Side-chain swaps in a nanobody against ACOT12

Our target is human acetyl-coenzyme A thioesterase, ACOT12: CIHWDISKQASLSDSNVEALKKLAAKRGWEVTSTVEKIKIYTLEEHDVLSVWVEKHVGSPAHLAYRLLSDFTKRPLWDPHFVSCEVIDWVSEDDQLYHITCPILNDDKPKDLVVLVSRRKPLKDGNTYTVAVKSVILPSVPPSPQYIRSEIICAGFLIHAIDSNSCIVSYFNHMSASILPYFAGNLGGWSKSIEETAASCIQFLENPPDD

Our starting nanobody, numbered sequentially along its chain, is: QVQLVESGGGLVQAGGSLRLSCAASGRTFSSYAMAWFRRAPGKEREFVAAISWRGGSTFYTDSVKGRFTISRDHAKNTVSLQMNSLRPEDTAVYYCAAQTYKSYYRYEEEYDYWGQGTRVTVSA

Predicted structure:
């Protein structure tokens, strides 16, 4: 996990975006589920499971980008997030967030401190990027109320198809500790991912009035 | 509750300078991000500049970059906008605004508190 350093903000932001793009460009992704508008891929590397959820969305790419890059709205569609609050505006395209997650079993709830880095397509491009990674921020240290957790690399690549539709790809580089937990319940895990993806599509196609 | 009062507006010739000030009163001001917006005659209110109170990062609309500087004074609970190289198109009522750190700094609907505005007129 990288220590946050405002003097290196631009390089950390670029590194965040590059990590997501490198994850998406890896070879060996295998389709594990295909339903209607949703395709789920997995990539297993040693002890790491990575997930790619591809969603076909009837919404312009620029609107999907605006909605997905605003993490304060994430809890409206993603049940894995309880709250997402802005810690600070770092640059025009980068923000620090504090995120809390639901309690599972009897454990304390988890929290995260993340850098969200956003990129619009280059002049002739059609892909928007929302990259997320955990950082160590001394002004928001771990607290006894939460188990401070880590996102290594996650985010969205949003590819415009036409003026009214896009493909939204979500990526998450999961830690090795997740693999044993999900191995015995893959069918249930895949269904949960499908339901979250469907909720995402509905949110993007029917955004709240703001 | 935060109350914002702008000052420093007036008439200035093109190429001149003005410094606007926004005094904040009320409870803990350090919990807010601050911005300046402006409304030119016959136009909608538009974003000018914002400052992150915590980290001190500054943000500007393209038309004022290099000419305007937003700054803060934590001891006095004030935010200032230094406006240099003024042009006739900078003529507007300028508003100070505050928000509790939402996702976007440039949209007026994200700001919860507003001053009454101070008029700036730049003559050719």
């Amino acid at each position: 996990c990288i220590h946050w350093d405002i003097s290196k903000q631009a390089s950390l932001s670029d590194s965040n975006v590059e990590a997501l793009k490198k994850l998406a460009a890896k070879r060996g992704w295998e389709v594990t589920s295909t339903v209607e508008k949703i395709k789920i891929y997995t990539l297993e590397e040693h002890d790491v499971l990575s997930v790619w959820v591809e969603k076909h969305v009837g919404s312009p790419a620029h609107l999907a980008y605006r909605l997905l890059s605003d993490f304060t709205k994430r809890p409206l569609w993603d049940p894995h997030f309880v709250s997402c609050e802005v810690i600070d505006w770092v640059s025009e395209d980068d923000q620090l967030y504090h995120i809390t997650c639901p309690i599972l079993n009897d454990d304390k709830p988890k929290d995260l401190v993340v850098l969200v880095s956003r990129r619009k397509p280059l002049k002739d491009g059609n892909t928007y990027t929302v990259a997320v990674k955990s950082v160590i921020l001394p002004s928001v240290p771990p607290s006894p109320q939460y188990i401070r957790s880590e996102i290594i690399c996650a985010g969205f690549l949003i590819h415009a198809i036409d003026s009214n539709s896009c493909i939204v790809s979500y990526f998450n580089h999961m830690s090795a500790s997740i693999l044993p937990y999900f191995a015995g319940n893959l069918g249930g895990w895949s269904k949960s991912i499908e339901e979250t993806a469907a909720s995402c599509i509905q949110f993007l196609e029917n955004p709240p009035d703001d | 509750q935060v109350q914002l009062v702008e000052s420093g507006g007036g008439l200035v010739q093109a190429g001149g300078s003005l410094r606007l000030s926004c005094a904040a009163s009320g409870r803990t001001f350090s919990s807010y991000a601050m911005a300046w917006f402006r409304r030119a005659p016959g136009k909608e209110r538009e974003f000018v500049a914002a400052i992150s109170w915590r980290g001190g990062s500054t943000f500007y609309t393209d038309s004022v970059k290099g000419r305007f500087t937003i700054s803060r004074d934590h001891a006095k609970n004030t935010v200032s906008l230094q406006m240099n190289s003024l042009r006739p198109e900078d003529t507007a009522v300028y508003y100070c605004a505050a928000q509790t750190y939402k996702s976007y700094y440039r949209y007026e609907e994200e700001y919860d508190y507003w001053g009454q505005g101070t008029r700036v007129t730049v003559s050719a």

All the structures and effects we discuss come from computation, with none measured by experiment.

The first variant makes the swap K102->M in the binder's CDR3, and computed binding goes down sharply. K102 hydrogen bonds through its backbone to target W89, whereas the methionine version cannot be placed reliably on the target. Methionine has the same backbone, so that bond alone does not explain the result. The starting design remains the current lead.

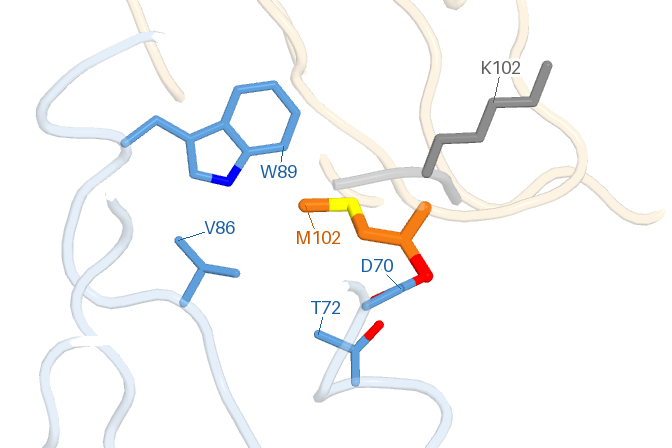
K102->M with target D70, T72, V86 and W89, showing the old side chain in gray, the new one in orange and target residues in blue. Each close-up shows one of several predicted models, with close polar atoms joined by dashes; only those that persist from model to model count as bonds in the text.

Next door in CDR3, T100->P is predicted to be neutral. Neither residue keeps up a contact with the target. Further along the loop, binder S103 gains a backbone hydrogen bond to target R118, while binder Y104 loses its bond to the backbone of target R66 and its packing against target D70. These shifts may roughly cancel, and we keep threonine.

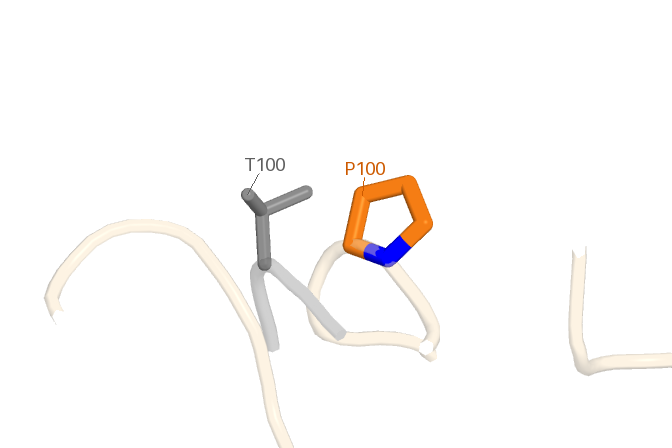
T100->P, with no target residue near enough to draw.

Now we combine R27->F in CDR1, G56->S in CDR2 and Y101->R in CDR3, and computed binding goes up by a large margin. Position 27 has no lasting contact before or after, and the new S56 only grazes target D88. Y101 lay against target V86 and W89, while the arginine just brushes V86.

Binder W53 now settles against that same V86 and W89, and binder S57 hydrogen bonds to the W89 backbone. Bonds from binder S52 and G55 to target D88 disappear, as does one from binder S103 to target Q95. Perhaps tryptophan covers this hydrophobic patch better than tyrosine did, but we cannot credit any single swap. This variant becomes the current lead.

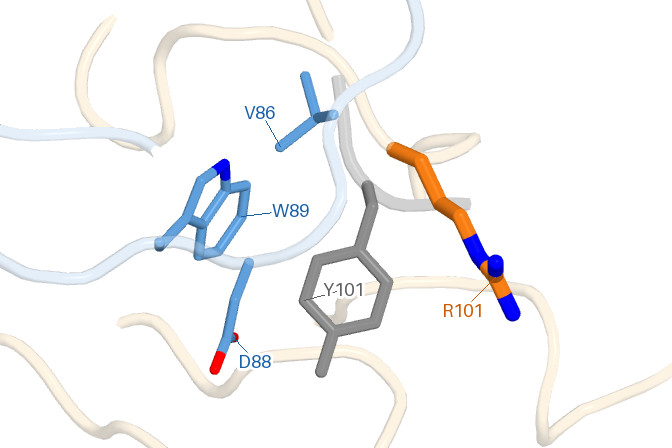
Y101->R with target V86, D88 and W89.

Pairing S56->G in CDR2 with Y107->S in CDR3 is predicted to be strongly deleterious. In the current lead, S56 lightly touches target D88 and Y107 rests against target R66; the variant has no dependable docked structure. Serine cannot offer arginine the broad face of an aromatic ring, which may matter, though the swaps are not separated. We keep neither.

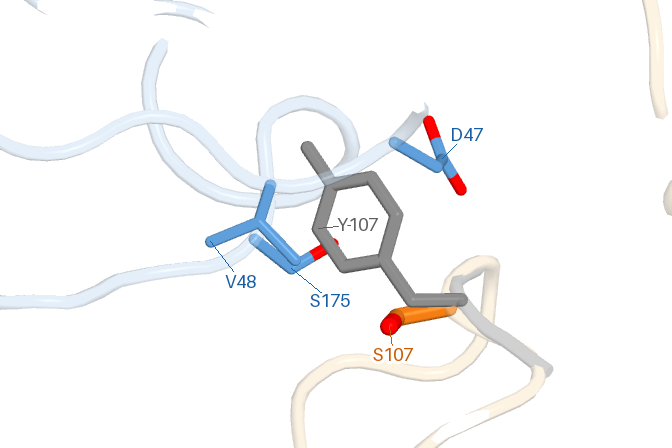
Y107->S with target D47, V48 and S175.

With S56->G joined instead by Q99->L in CDR3, computed binding again falls steeply. Q99 normally lies against target W89, but the variant's placement is too uncertain to tell us what leucine does there. The current lead stands.

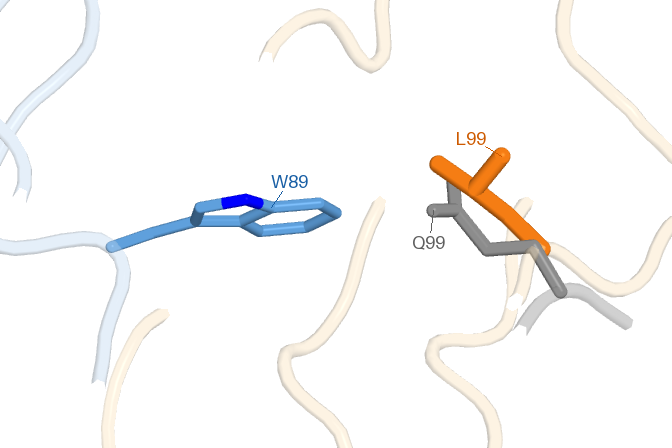
Q99->L with target W89.

Taking S56->G, Q99->M and Y107->S together is also predicted to be strongly deleterious. This alters the residues that meet target D88, W89 and R66, and no trustworthy binding arrangement emerges. It is tempting to blame the recurring glycine, yet the starting design forms an interface with G56, and each reversal comes with other swaps. We set this variant aside.

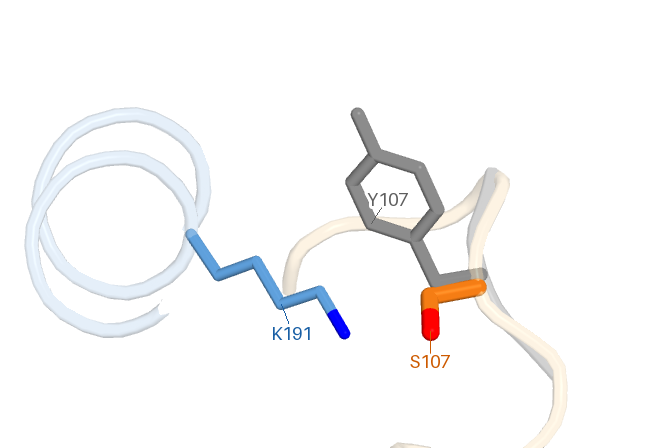
Y107->S with target K191.

For the single CDR3 swap Y104->N, computed binding goes down a long way. The tyrosine hydrogen bonds to the backbone of target R66 and presses against target R66, D70 and R118. Asparagine makes only glancing contact with target W89, Q95 and R118. Its neighbours suffer too: binder S103 loses its packing against target D70 and its bond to target Y97, and binder Y105 stops leaning on target E92.

New contacts, including those from binder W53 to target I87, do not compensate. The likely lesson is that a short amide cannot fill the space of a ring that also helps seat the loop. Y104 stays.

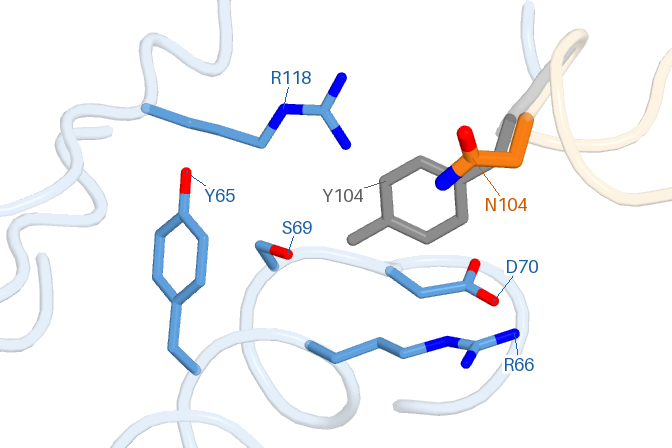
Y104->N with target Y65, R66, S69, D70 and R118.

We return to T100->P, this time on the current lead, and it is predicted to be slightly beneficial. Position 100 still makes no stable contact, and nothing changes elsewhere, so the contacts offer no explanation. Proline restricts the backbone and might steady CDR3, though its earlier neutral result suggests that any help depends on the surrounding sequence. We carry P100 forward.

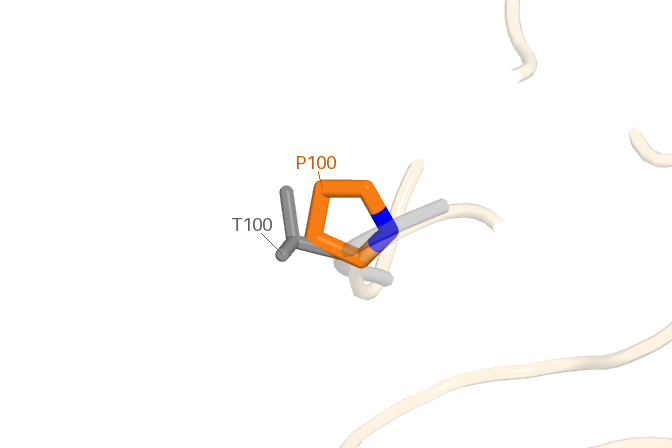
T100->P, with no target residue within drawing range.

In CDR2 we make S52->N, and computed binding goes up. Serine only skims target D88 and W89, whereas asparagine hydrogen bonds to D88 and sits against W89. Its longer side chain plausibly brings a donor within reach of the carboxylate while meeting the ring beside it.

Elsewhere, the backbone of binder S103 gains a bond to target W89, and binder Y104 bonds to both the side chain and backbone of target S69. In exchange, binder S56 and S57 give up their bonds to target D88 and W89, and binder F59 comes away from target S91. N52 joins the current lead.

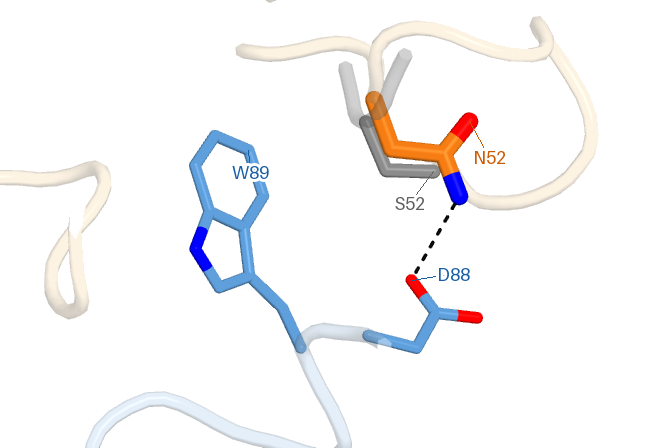
S52->N with target D88 and W89.

The next variant carries S31->D in CDR1, A50->T in CDR2 and Q99->M in CDR3, and is predicted to be deleterious. Position 31 makes no sustained contact either way. T50 meets target W89 more fully than alanine did, and M99 lies against that ring just as glutamine did. Binder S57 gains bonds to target D88 and W89, binder F59 shifts from target V90 to S91, and binder S103 loses its bond to target D70. More contact around W89 is apparently not enough, and we keep the current lead.

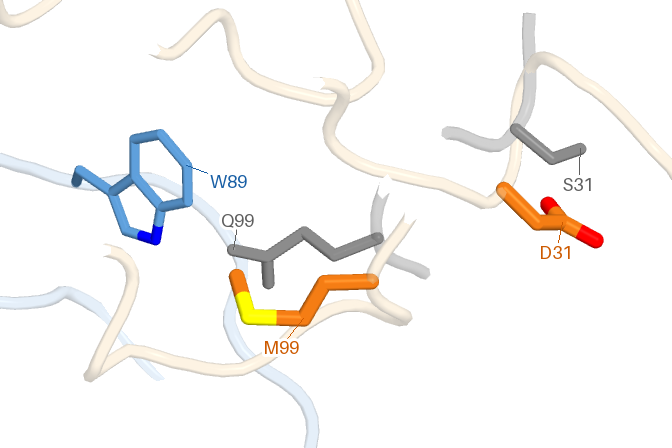
Q99->M and S31->D with target W89.

When we combine S31->D, N52->S and Q99->L, computed binding drops substantially. D31 again finds no steady partner, and L99 preserves the contact with target W89. Serine at 52 loses the bond to target D88 and scarcely reaches W89. Binder W53 also leaves D88, and binder Y104 and Y105 lose bonds to the backbones of target D70 and E92. Gains such as a salt bridge from binder E110 to target K73 do not rescue it. Undoing N52 probably contributes, and none of these swaps is retained.

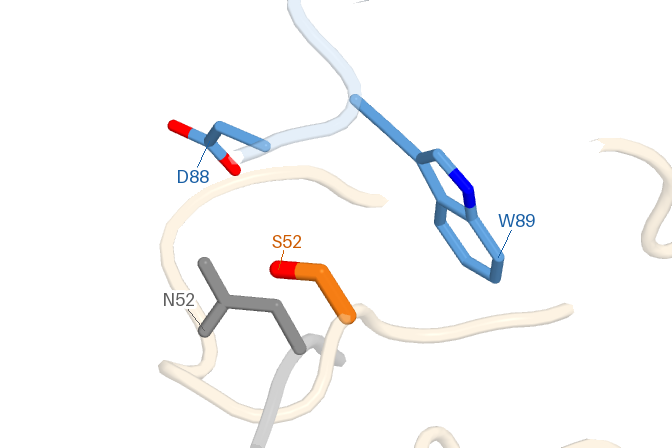
N52->S with target D88 and W89.

Now consider N52->M and F59->T in CDR2 with Y107->Q in CDR3, a set predicted to be highly deleterious. Methionine contacts target D88 and W89 but cannot donate asparagine's hydrogen bond. F59 covered target W89 and V90, where threonine makes no lasting contact, and Q107 hardly reaches target R66, against which the tyrosine rested. Binder R54 also loses its salt bridge to target D88, although binder A50 and S57 gain contacts. Losing both aromatic surface and polar pairing could explain the drop. The current lead is unchanged.

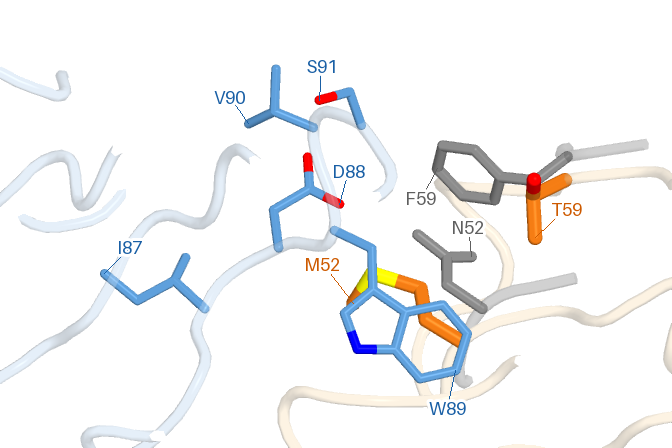
N52->M and F59->T with target I87, D88, W89, V90 and S91.

With N52->S, Q99->L and P100->T, computed binding goes far down. S52 keeps only a faint touch on target D88 and W89, L99 still meets W89, and T100, like proline, has no regular partner. Binder W53 and S56 pick up bonds to target I87 and D88, but binder S103 loses bonds to target D70 and W89, and binder Y104 loses its bond to the backbone of target S69. Two favourable swaps are reversed here, so leucine's share is unclear. We stay with the current lead.

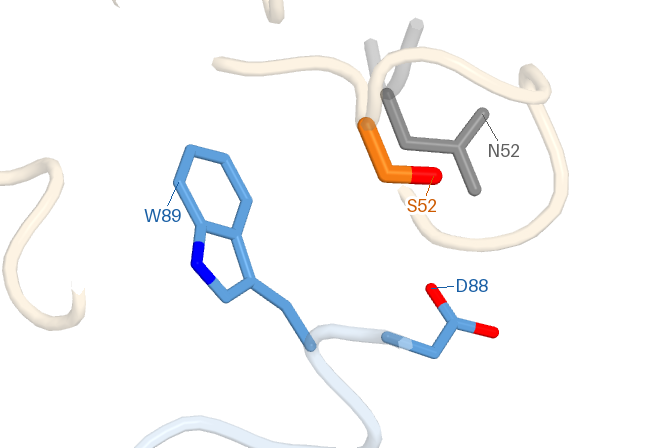
N52->S beside target D88 and W89.

The related set N52->S, Q99->M and P100->T is likewise predicted to be strongly deleterious. Both S52 and M99 lie against target W89, and position 100 remains without a steady contact. Target D88, however, loses its hydrogen bond from binder N52 and its salt bridge with binder R54, and binder Y104 loses a bond to the backbone of target D70. New contacts from binder S57, F59 and S103 seem unable to make up the difference, and the variant is dropped.

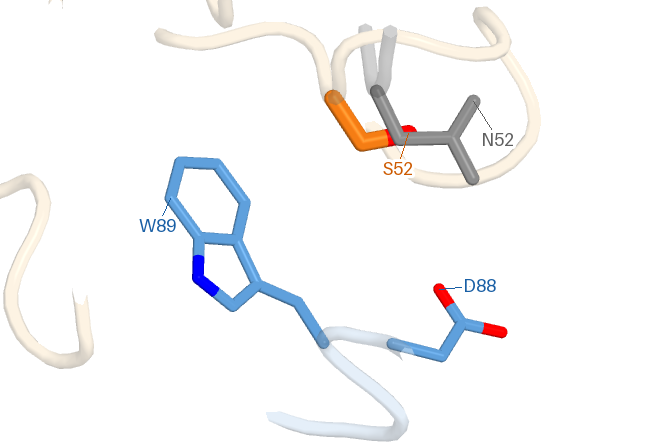
N52->S near target D88 and W89.

The best design overall carries R27->F, S52->N, G56->S, T100->P and Y101->R. Its computed binding is far above that of the start, and its interface is predicted with confidence. Its sequence is: QVQLVESGGGLVQAGGSLRLSCAASGFTFSSYAMAWFRRAPGKEREFVAAINWRGSSTFYTDSVKGRFTISRDHAKNTVSLQMNSLRPEDTAVYYCAAQPRKSYYRYEEEYDYWGQGTRVTVSA

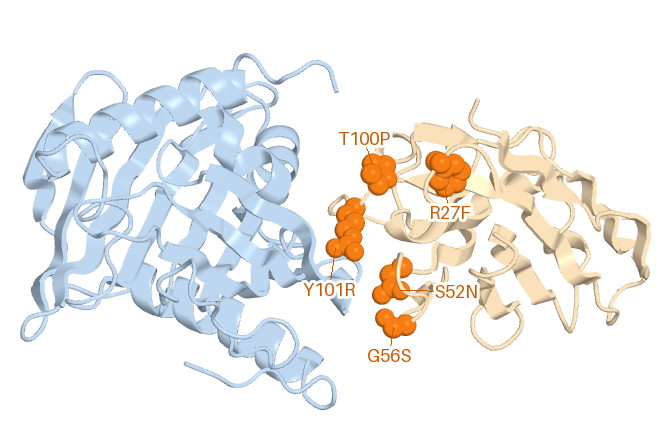
The whole final complex, with the target pale blue, the binder pale orange and side chains that differ from the start as orange spheres.

So what does this target want from a binder? The predictions favor surrounding target W89, using binder A33, N52, W53, F59, Q99 and Y105 for packing and the backbones of binder K102 and S103 for hydrogen bonds. Beside it, target D88 suits a donor with enough reach, asparagine at binder position 52, and a positive charge, arginine at 54.

Around target R66, S69, D70 and R118, the predictions favor aromatic side chains that can also hydrogen bond, most clearly binder Y104 and probably Y107. The small hydroxyl side chain of binder S103 links target D70 and Y97. Complementary charges complete the site, with binder R106 meeting target E92, and binder E109 and E110 meeting target R66, although E110 also sits near the like charge of target D70.

The predictions argue directly against methionine at binder position 102 and asparagine at 104. Less firmly, since these swaps come only in combinations, they argue against replacing the rings at 59 and 107 with smaller polar groups, restoring glycine at 56, or trading glutamine at 99 for leucine or methionine. Proline at 100 is mildly favored, but only in the improved background, a reminder to judge each swap in the sequence that carries it.